# Interface mutations in a nanobody designed against 5-hydroxyisourate hydrolase

The target was 5-hydroxyisourate hydrolase from Saccharomycetales, an enzyme of urate breakdown.

Target sequence: MVDPITCHILDTTLGKPASNVIVQLYHVSDTSETAKIQQFAISRTDNDGRIKNWTFDQNNADNEKYGIQGNQWVKLVPGVYKIKFLTGKYFINQNNNRTFFPYVEIIFQVDDPDEHYHIPLLLSNHSYTTYRGS

Starting nanobody (VHH): QVQLQESGGGLVQAGGSLRLSCAASGSISRNSEMTWYRQAPGKQREWVATMFGELLIVYASSVEGRFTLSRDNAKNTVYLQMNSLKPEDTAVYYCNLEQRGGYYWGQGTQVTVSS

Predicted structure:
Amino acid sequence: MVDPITCHILDTTLGKPASNVIVQLYHVSDTSETAKIQQFAISRTDNDGRIKNWTFDQNNADNEKYGIQGNQWVKLVPGVYKIKFLTGKYFINQNNNRTFFPYVEIIFQVDDPDEHYHIPLLLSNHSYTTYRGS
Amino acid sequence: QVQLQESGGGLVQAGGSLRLSCAASGSISRNSEMTWYRQAPGKQREWVATMFGELLIVYASSVEGRFTLSRDNAKNTVYLQMNSLKPEDTAVYYCNLEQRGGYYWGQGTQVTVSS
Repeated sequence: MVDPITCHILDTTLGKPASNVIVQLYHVSDTSETAKIQQFAISRTDNDGRIKNWTFDQNNADNEKYGIQGNQWVKLVPGVYKIKFLTGKYFINQNNNRTFFPYVEIIFQVDDPDEHYHIPLLLSNHSYTTYRGS
Repeated sequence: QVQLQESGGGLVQAGGSLRLSCAASGSISRNSEMTWYRQAPGKQREWVATMFGELLIVYASSVEGRFTLSRDNAKNTVYLQMNSLKPEDTAVYYCNLEQRGGYYWGQGTQVTVSS
């Protein structure tokens, strides 16, 4: 079963999926300057450059509040989220290359918990593109 | 539930062209991902091209400039126009649709490029 938030990374410099990219998910308390940002999930992209399921911190006291039971995402909670792609580490691991983007962060809104939210990242050394996927 | 059916494969001489079709049994979302993959015998599946939504298309470096993705929403169909075909393009081509948390594959269509 696919988790309610997924991503897909394509390396447009090399023309291939970006595999083994570390990606983190955070809850964001609101959109203000003083928002609290708390990581709750992490994963790595597979050979197709995709994350379909996440690993959750078992010691996080807020897990049940945000719909996580054990290592399962059982419901999606409306709110503000941040996805963080560790792109600098990816480029270093590929060719020890410098990158303009040591990481990429995208903040997005989940309004309807019954929808699926897919975050693609088209990544090159000098640009990136995303859009709201489904 | 969406079912995908590829068509348009066949035997063609090097330098020739083919147009593959991937027809979906239901509507394709405006914010879906439609991907073509290919797999030659004994090799790992290779990413060919992805259309993100309706406008944003990326290609593998081995096919860029030769292959073109397009879609026809009225027919729920995505097309892969393959020009300047080479023997190394020989493979079974699969379409894949990702939308609304679903992840769907077709059965594949064979493309054989003779020298």

The site comprised a strand surface bearing target H8, L10, R50, H116, H118, P120 and L122, bordered by loops and by the C-terminal tail, Y131 to S134. Residues are numbered sequentially along each chain, not by an antibody scheme. All structures and outcomes are computed predictions, and none was tested experimentally. Mutations always refer to the binder, and each mutant was made from and compared with the best design so far, termed the working design.

## 1. N31E+R100S

On this prediction, N31E+R100S would make binding much weaker. Binder N31 (CDR1) had rested against target G133 and S134, and both it and R100 (CDR3) had hydrogen-bonded to S134. The mutant could not be placed reliably. Adding an acid and removing a base near the target's terminal carboxylate may have been unfavorable, but neither mutation was isolated.

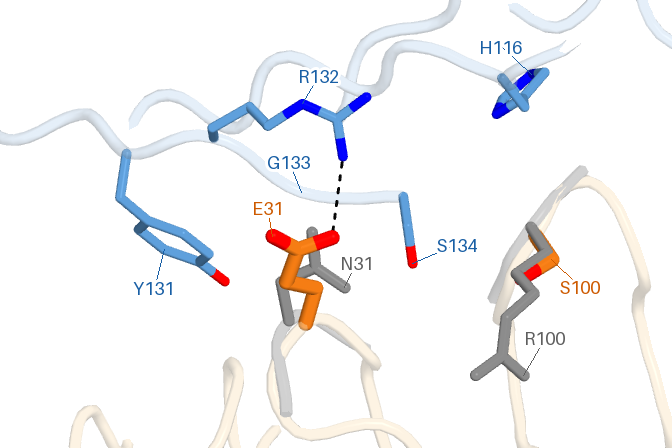
N31E+R100S near target H116 and Y131 to S134, with old side chains in gray, new ones in orange and target residues in blue. Throughout, dashed lines are the polar contacts of just the one model drawn; the text follows the consensus of the predictions, so the two can differ.

## 2. S29N+E33L

Grafting S29N+E33L onto the working design greatly loosened its predicted grip, leaving no dependable binding geometry. In CDR1, binder S29 had only grazed target S134, whereas E33 had hydrogen-bonded to target H8 and H118 and formed a salt bridge with R50. Leucine can make neither interaction, so E33L was the likelier cause.

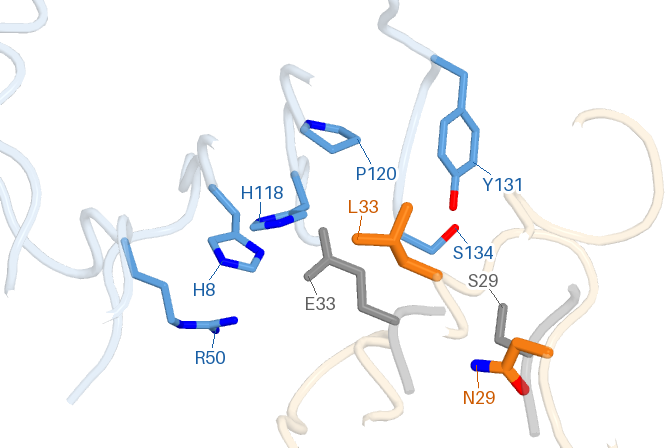
S29N+E33L with target H8, R50, H118 and S134.

## 3. G102V

There was reason to expect that G102V would strengthen binding. This CDR3 position made no persistent target contact as either residue. Elsewhere, binder N31 gained a hydrogen bond to the target G133 backbone and binder G101 one to H116, while binder E98 lost its salt bridge to R50. Valine may have acted indirectly by restricting the loop's flexibility. G102V was carried forward.

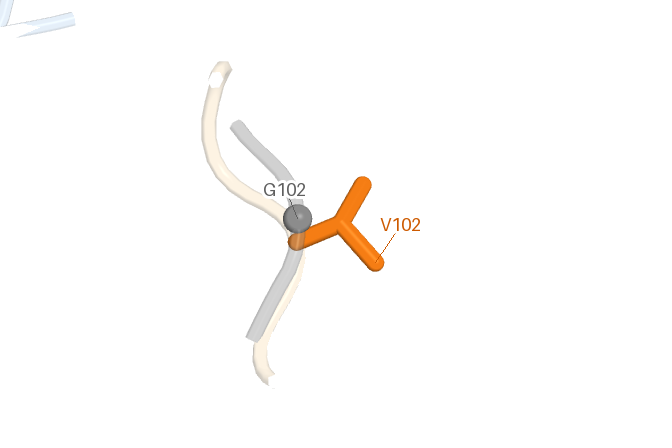
G102V, with no target residue close enough to be drawn.

## 4. G53A+V58K

Our calculations indicated that G53A+V58K, both in CDR2, favored complex formation. Binder G53 had by then been only marginally in contact with target Y131; alanine lay against it and formed a backbone hydrogen bond. Binder K58 kept valine's contacts with target L10, T12 and L122, presumably through its aliphatic stem. Binder N31 exchanged a hydrogen bond to S134 for one to the R132 backbone, and the G101 bond to H116 was lost. Both mutations were retained, their separate contributions unresolved.

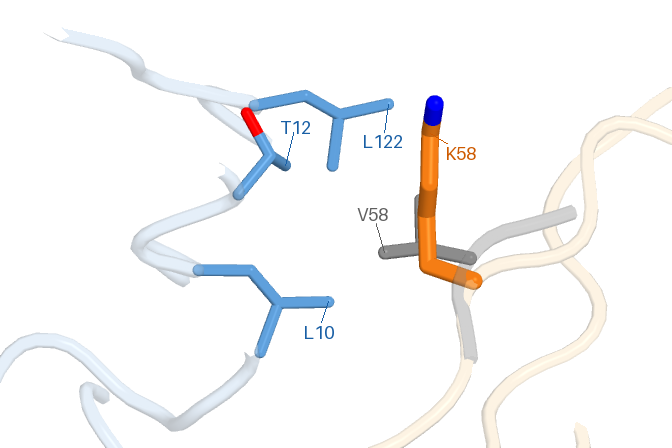
V58K with target L10, T12 and L122.

## 5. Y103E

With Y103E swapped in, the nanobody ended up a weaker binder in the model. Binder Y103 (CDR3) had lain against target R50 and K52 and hydrogen-bonded to R50. Glutamate replaced these contacts with a salt bridge to K52. Charge pairing apparently did not compensate for a ring that could cover the long basic side chains while offering a hydroxyl.

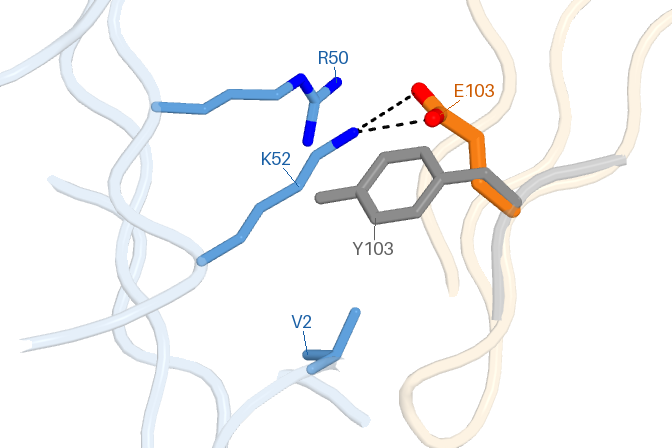
Y103E with target V2, R50 and K52.

## 6. E54F+E98F

On this prediction, E54F+E98F would make binding stronger. Binder E54 (CDR2) had lacked a stable contact, and E98 (CDR3) had only skirted the site. F54 now met target Y131, and F98 met target H116 and H118. Binder Y103 also reached target V2, although binder W47 lost G15 and binder K58 lost L122. Replacing underused acids with rings beside the target's own rings plausibly buried more surface. Both mutations entered the working design.

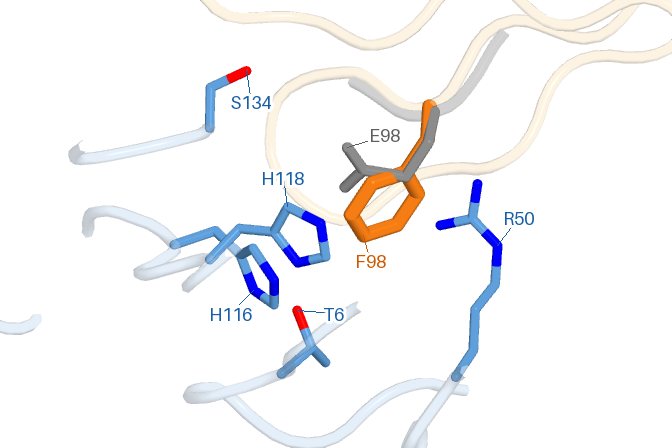
E98F with target T6, R50, H116, H118 and S134.

## 7. L56E+Y103W

Introducing L56E+Y103W greatly loosened the modelled grip on the target. Binder L56 (CDR2) had touched target L122 and Y131; glutamate kept only L122, placing a charge beside a nonpolar residue. Binder W103 still covered target R50 and K52 but lost V2 and the hydrogen bond to R50. The bonds from binder N31 to R132 and A53 to Y131 also disappeared. Either mutation could have contributed.

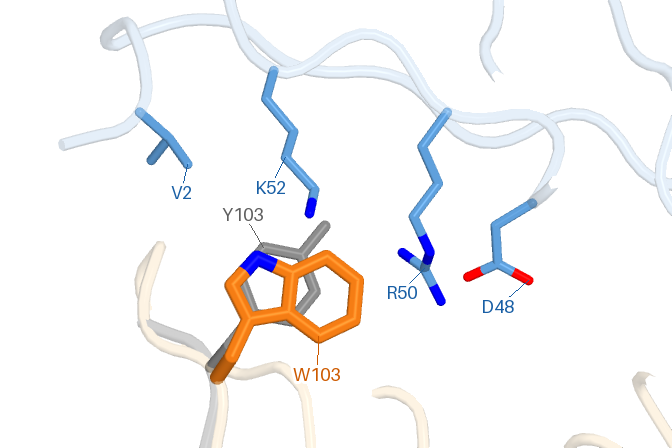
Y103W with target V2, D48, R50 and K52.

## 8. N31I+E33Y

There was reason to expect far weaker binding with N31I+E33Y, for which no reliable complex emerged. Isoleucine lacked the amide that binder N31 presented to the target's tail. Tyrosine was bulkier than binder E33 and could not reproduce its salt bridge with target R50. This echoed mutant 2, although E33 was again not changed alone.

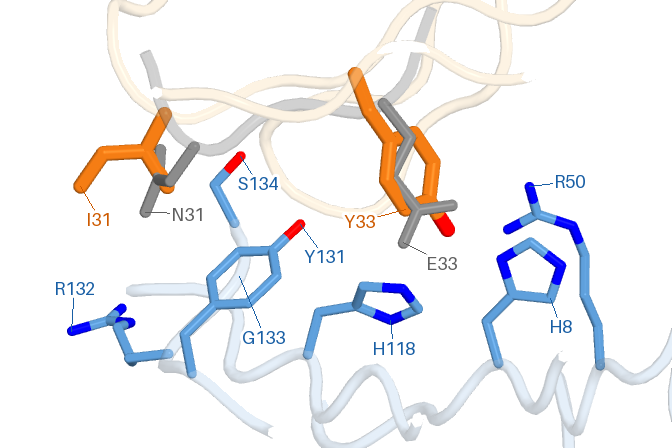
N31I+E33Y laid onto the earlier design's pose, with target H8, R50, H118 and Y131 to S134.

## 9. S32W+F98S

Our calculations indicated that S32W+F98S strongly disfavored complex formation. Binder W32 (CDR1), despite its size, only brushed target S134, much as serine had. Binder S98 gave up the contacts of F98 with target H116 and H118, and binder E33 no longer lay against H8. New polar contacts from binder S29 and R45 did not compensate. Uncovering the histidines was a plausible cause, though tryptophan may also have strained CDR1.

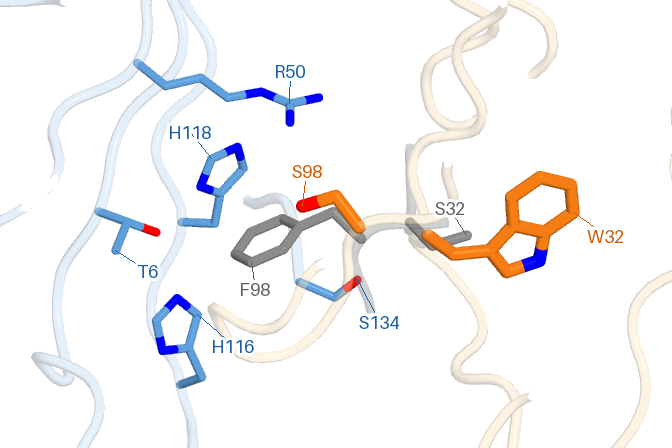
S32W+F98S with target R50, H116, H118 and S134.

## 10. N31T+G101Q

Swapping in N31T+G101Q gave a much weaker predicted binder. Binder T31 still touched target G133 and hydrogen-bonded to S134, but lost asparagine's bond to R132 and its backbone pairing with S134. Binder Q101 (CDR3) reached target M1, V2 and H116 while giving up glycine's backbone pairing with S134, and binder R100 also lost a bond there. Contacts at the target's N-terminus seemed a poor exchange for backbone bonds to its tail.

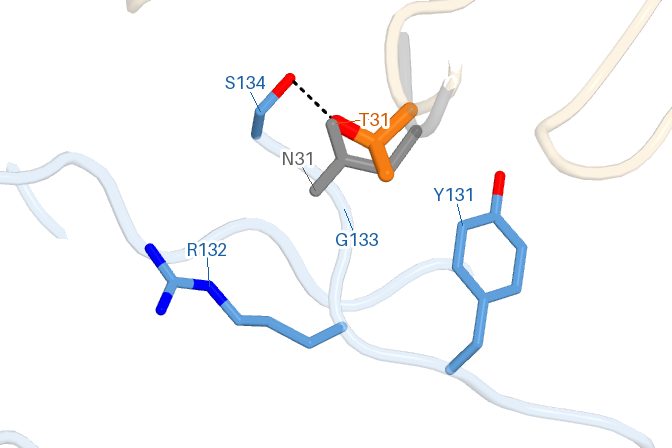
N31T with target Y131, R132, G133 and S134.

## 11. N31R

On this prediction, N31R would leave binding about the same. Binder R31 preserved the backbone pairing with target S134 and hydrogen-bonded to the backbones of R132 and G133. It also brought a positive charge close to R132, which may have offset any gain. Asparagine was thus not uniquely suited to holding the tail, but it stayed in the working design.

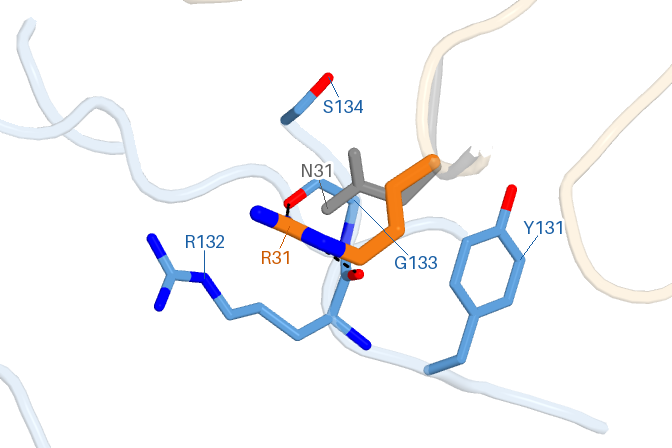
N31R with target Y131, R132, G133 and S134.

## 12. L55G

Grafting L55G onto the working design improved its predicted grip. Neither residue at this CDR2 position made lasting contact with the target. Binder W47 regained target G15, and binder R100 lost a hydrogen bond to S134, changes that did not explain the result. Glycine may have eased the CDR2 turn. L55G was carried forward.

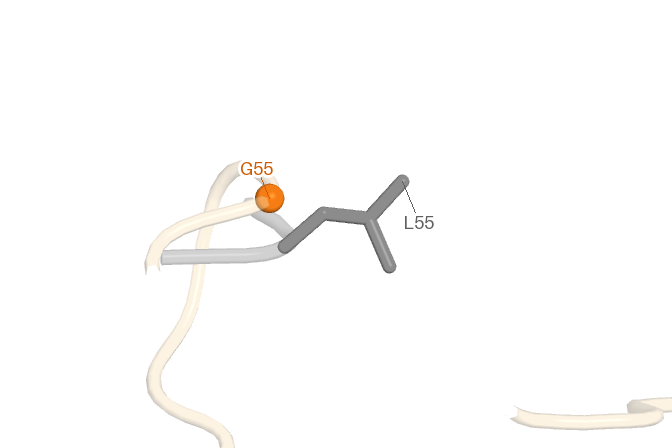
L55G, with no target residue near enough to be drawn.

## 13. F52Y+G101Y

There was reason to expect that F52Y+G101Y would make binding much weaker. Binder F52 (CDR2) had nestled among target H8, L10, P120, L122 and Y131, while G101 had only lightly contacted the site. The mutant docked differently, with binder Y52 against target I22 and R44 and binder Y101 at P102. A hydroxyl in the largely nonpolar pocket, or a ring replacing glycine, could have disrupted the original arrangement.

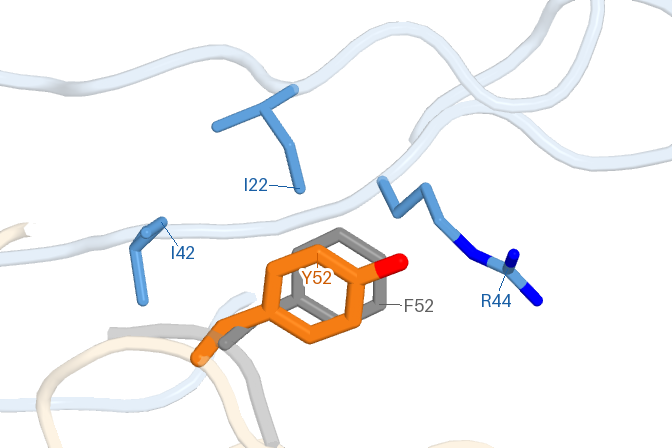
F52Y with target I22, I42 and R44, the old binder laid onto the new pose.

## 14. E33H+Y103N

Our calculations indicated that E33H+Y103N strongly disfavored complex formation, and the binder's position became uncertain. Binder E33 and Y103 had both engaged target R50, through a salt bridge and a hydrogen bond respectively. Histidine removed the negative charge, and asparagine removed the ring that had covered target V2, R50 and K52. The hold on R50 was therefore probably undermined from both positions.

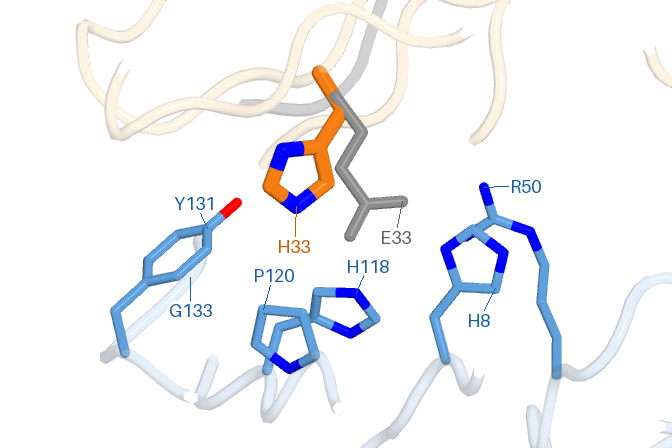
E33H laid onto the earlier design's pose, with target H8, R50, H118 and Y131.

## 15. Q99R

With Q99R swapped in, the nanobody was predicted to be a weaker binder. Both side chains at this CDR3 position made only glancing contact with target S134, so the added charge found no partner. Binder N31 lost a hydrogen bond to S134, hinting at a disturbance near the tail, but the contacts offered no fuller explanation.

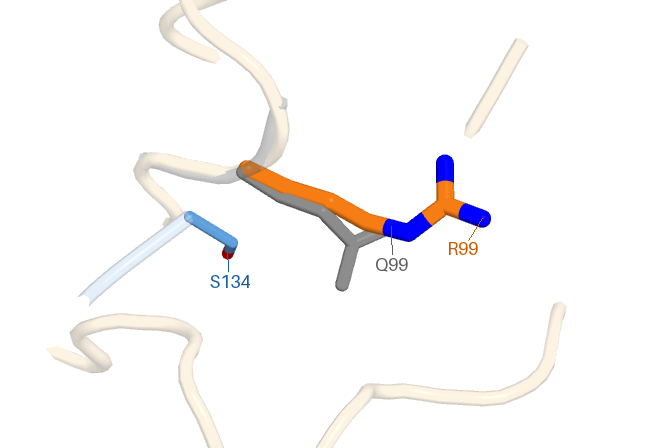
Q99R with target S134.

## 16. F54V

On this prediction, F54V would make binding weaker. Binder F54 had rested against target Y131, whereas the shorter valine made no sustained contact. This single mutation supported a contribution from F54 in mutant 6, and suggested that the position needed reach or aromatic surface as well as hydrophobicity.

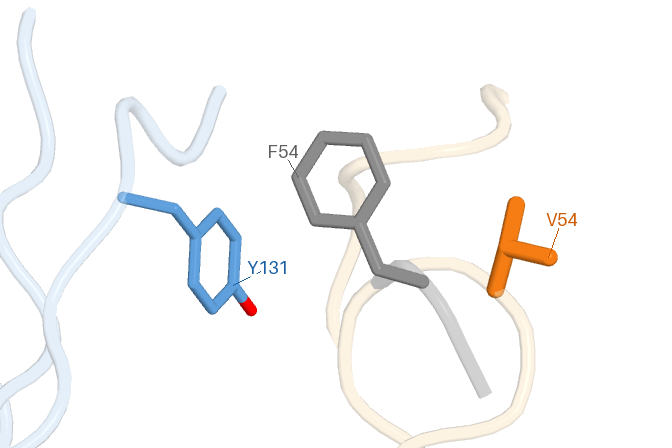
F54V with target Y131.

## Final design and the preferences of the site

The best design was mutant 12, carrying G53A+E54F+L55G+V58K+E98F+G102V. It had a confidently modelled interface and was predicted to bind far better than the starting nanobody.

Final sequence: QVQLQESGGGLVQAGGSLRLSCAASGSISRNSEMTWYRQAPGKQREWVATMFAFGLIKYASSVEGRFTLSRDNAKNTVYLQMNSLKPEDTAVYYCNLFQRGVYYWGQGTQVTVSS

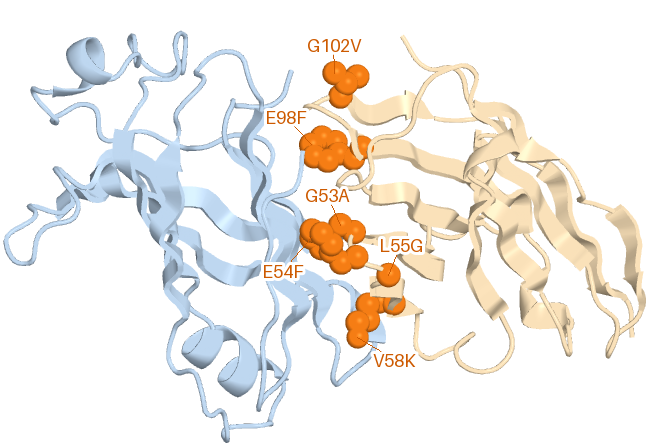
The final complex, with the target in pale blue, the binder in pale orange and side chains that differ from the start as orange spheres.

The predictions favored nonpolar coverage of target L10, P120, L122 and Y131 by binder F52, A53, F54 and L56, flanked by W47 and the stem of K58. At the polar part of the site, they favored an acid at binder position 33 facing target H8, H118 and R50, phenylalanine at 98 beside H118, and tyrosine at 103 across R50 and K52. Binder position 31 accepted asparagine or arginine, both of which hydrogen-bonded to the tail backbone. Away from direct contact, glycine at 55 and valine at 102 were preferred.

Single mutations argued against shortening binder F54, exchanging Y103 for an acid, or placing arginine at 99. Paired mutations, which left individual blame uncertain, argued against replacing E33, adding polarity at 52 or 56, shrinking F98, enlarging S32 or G101, and disrupting the backbone bonds to target S134.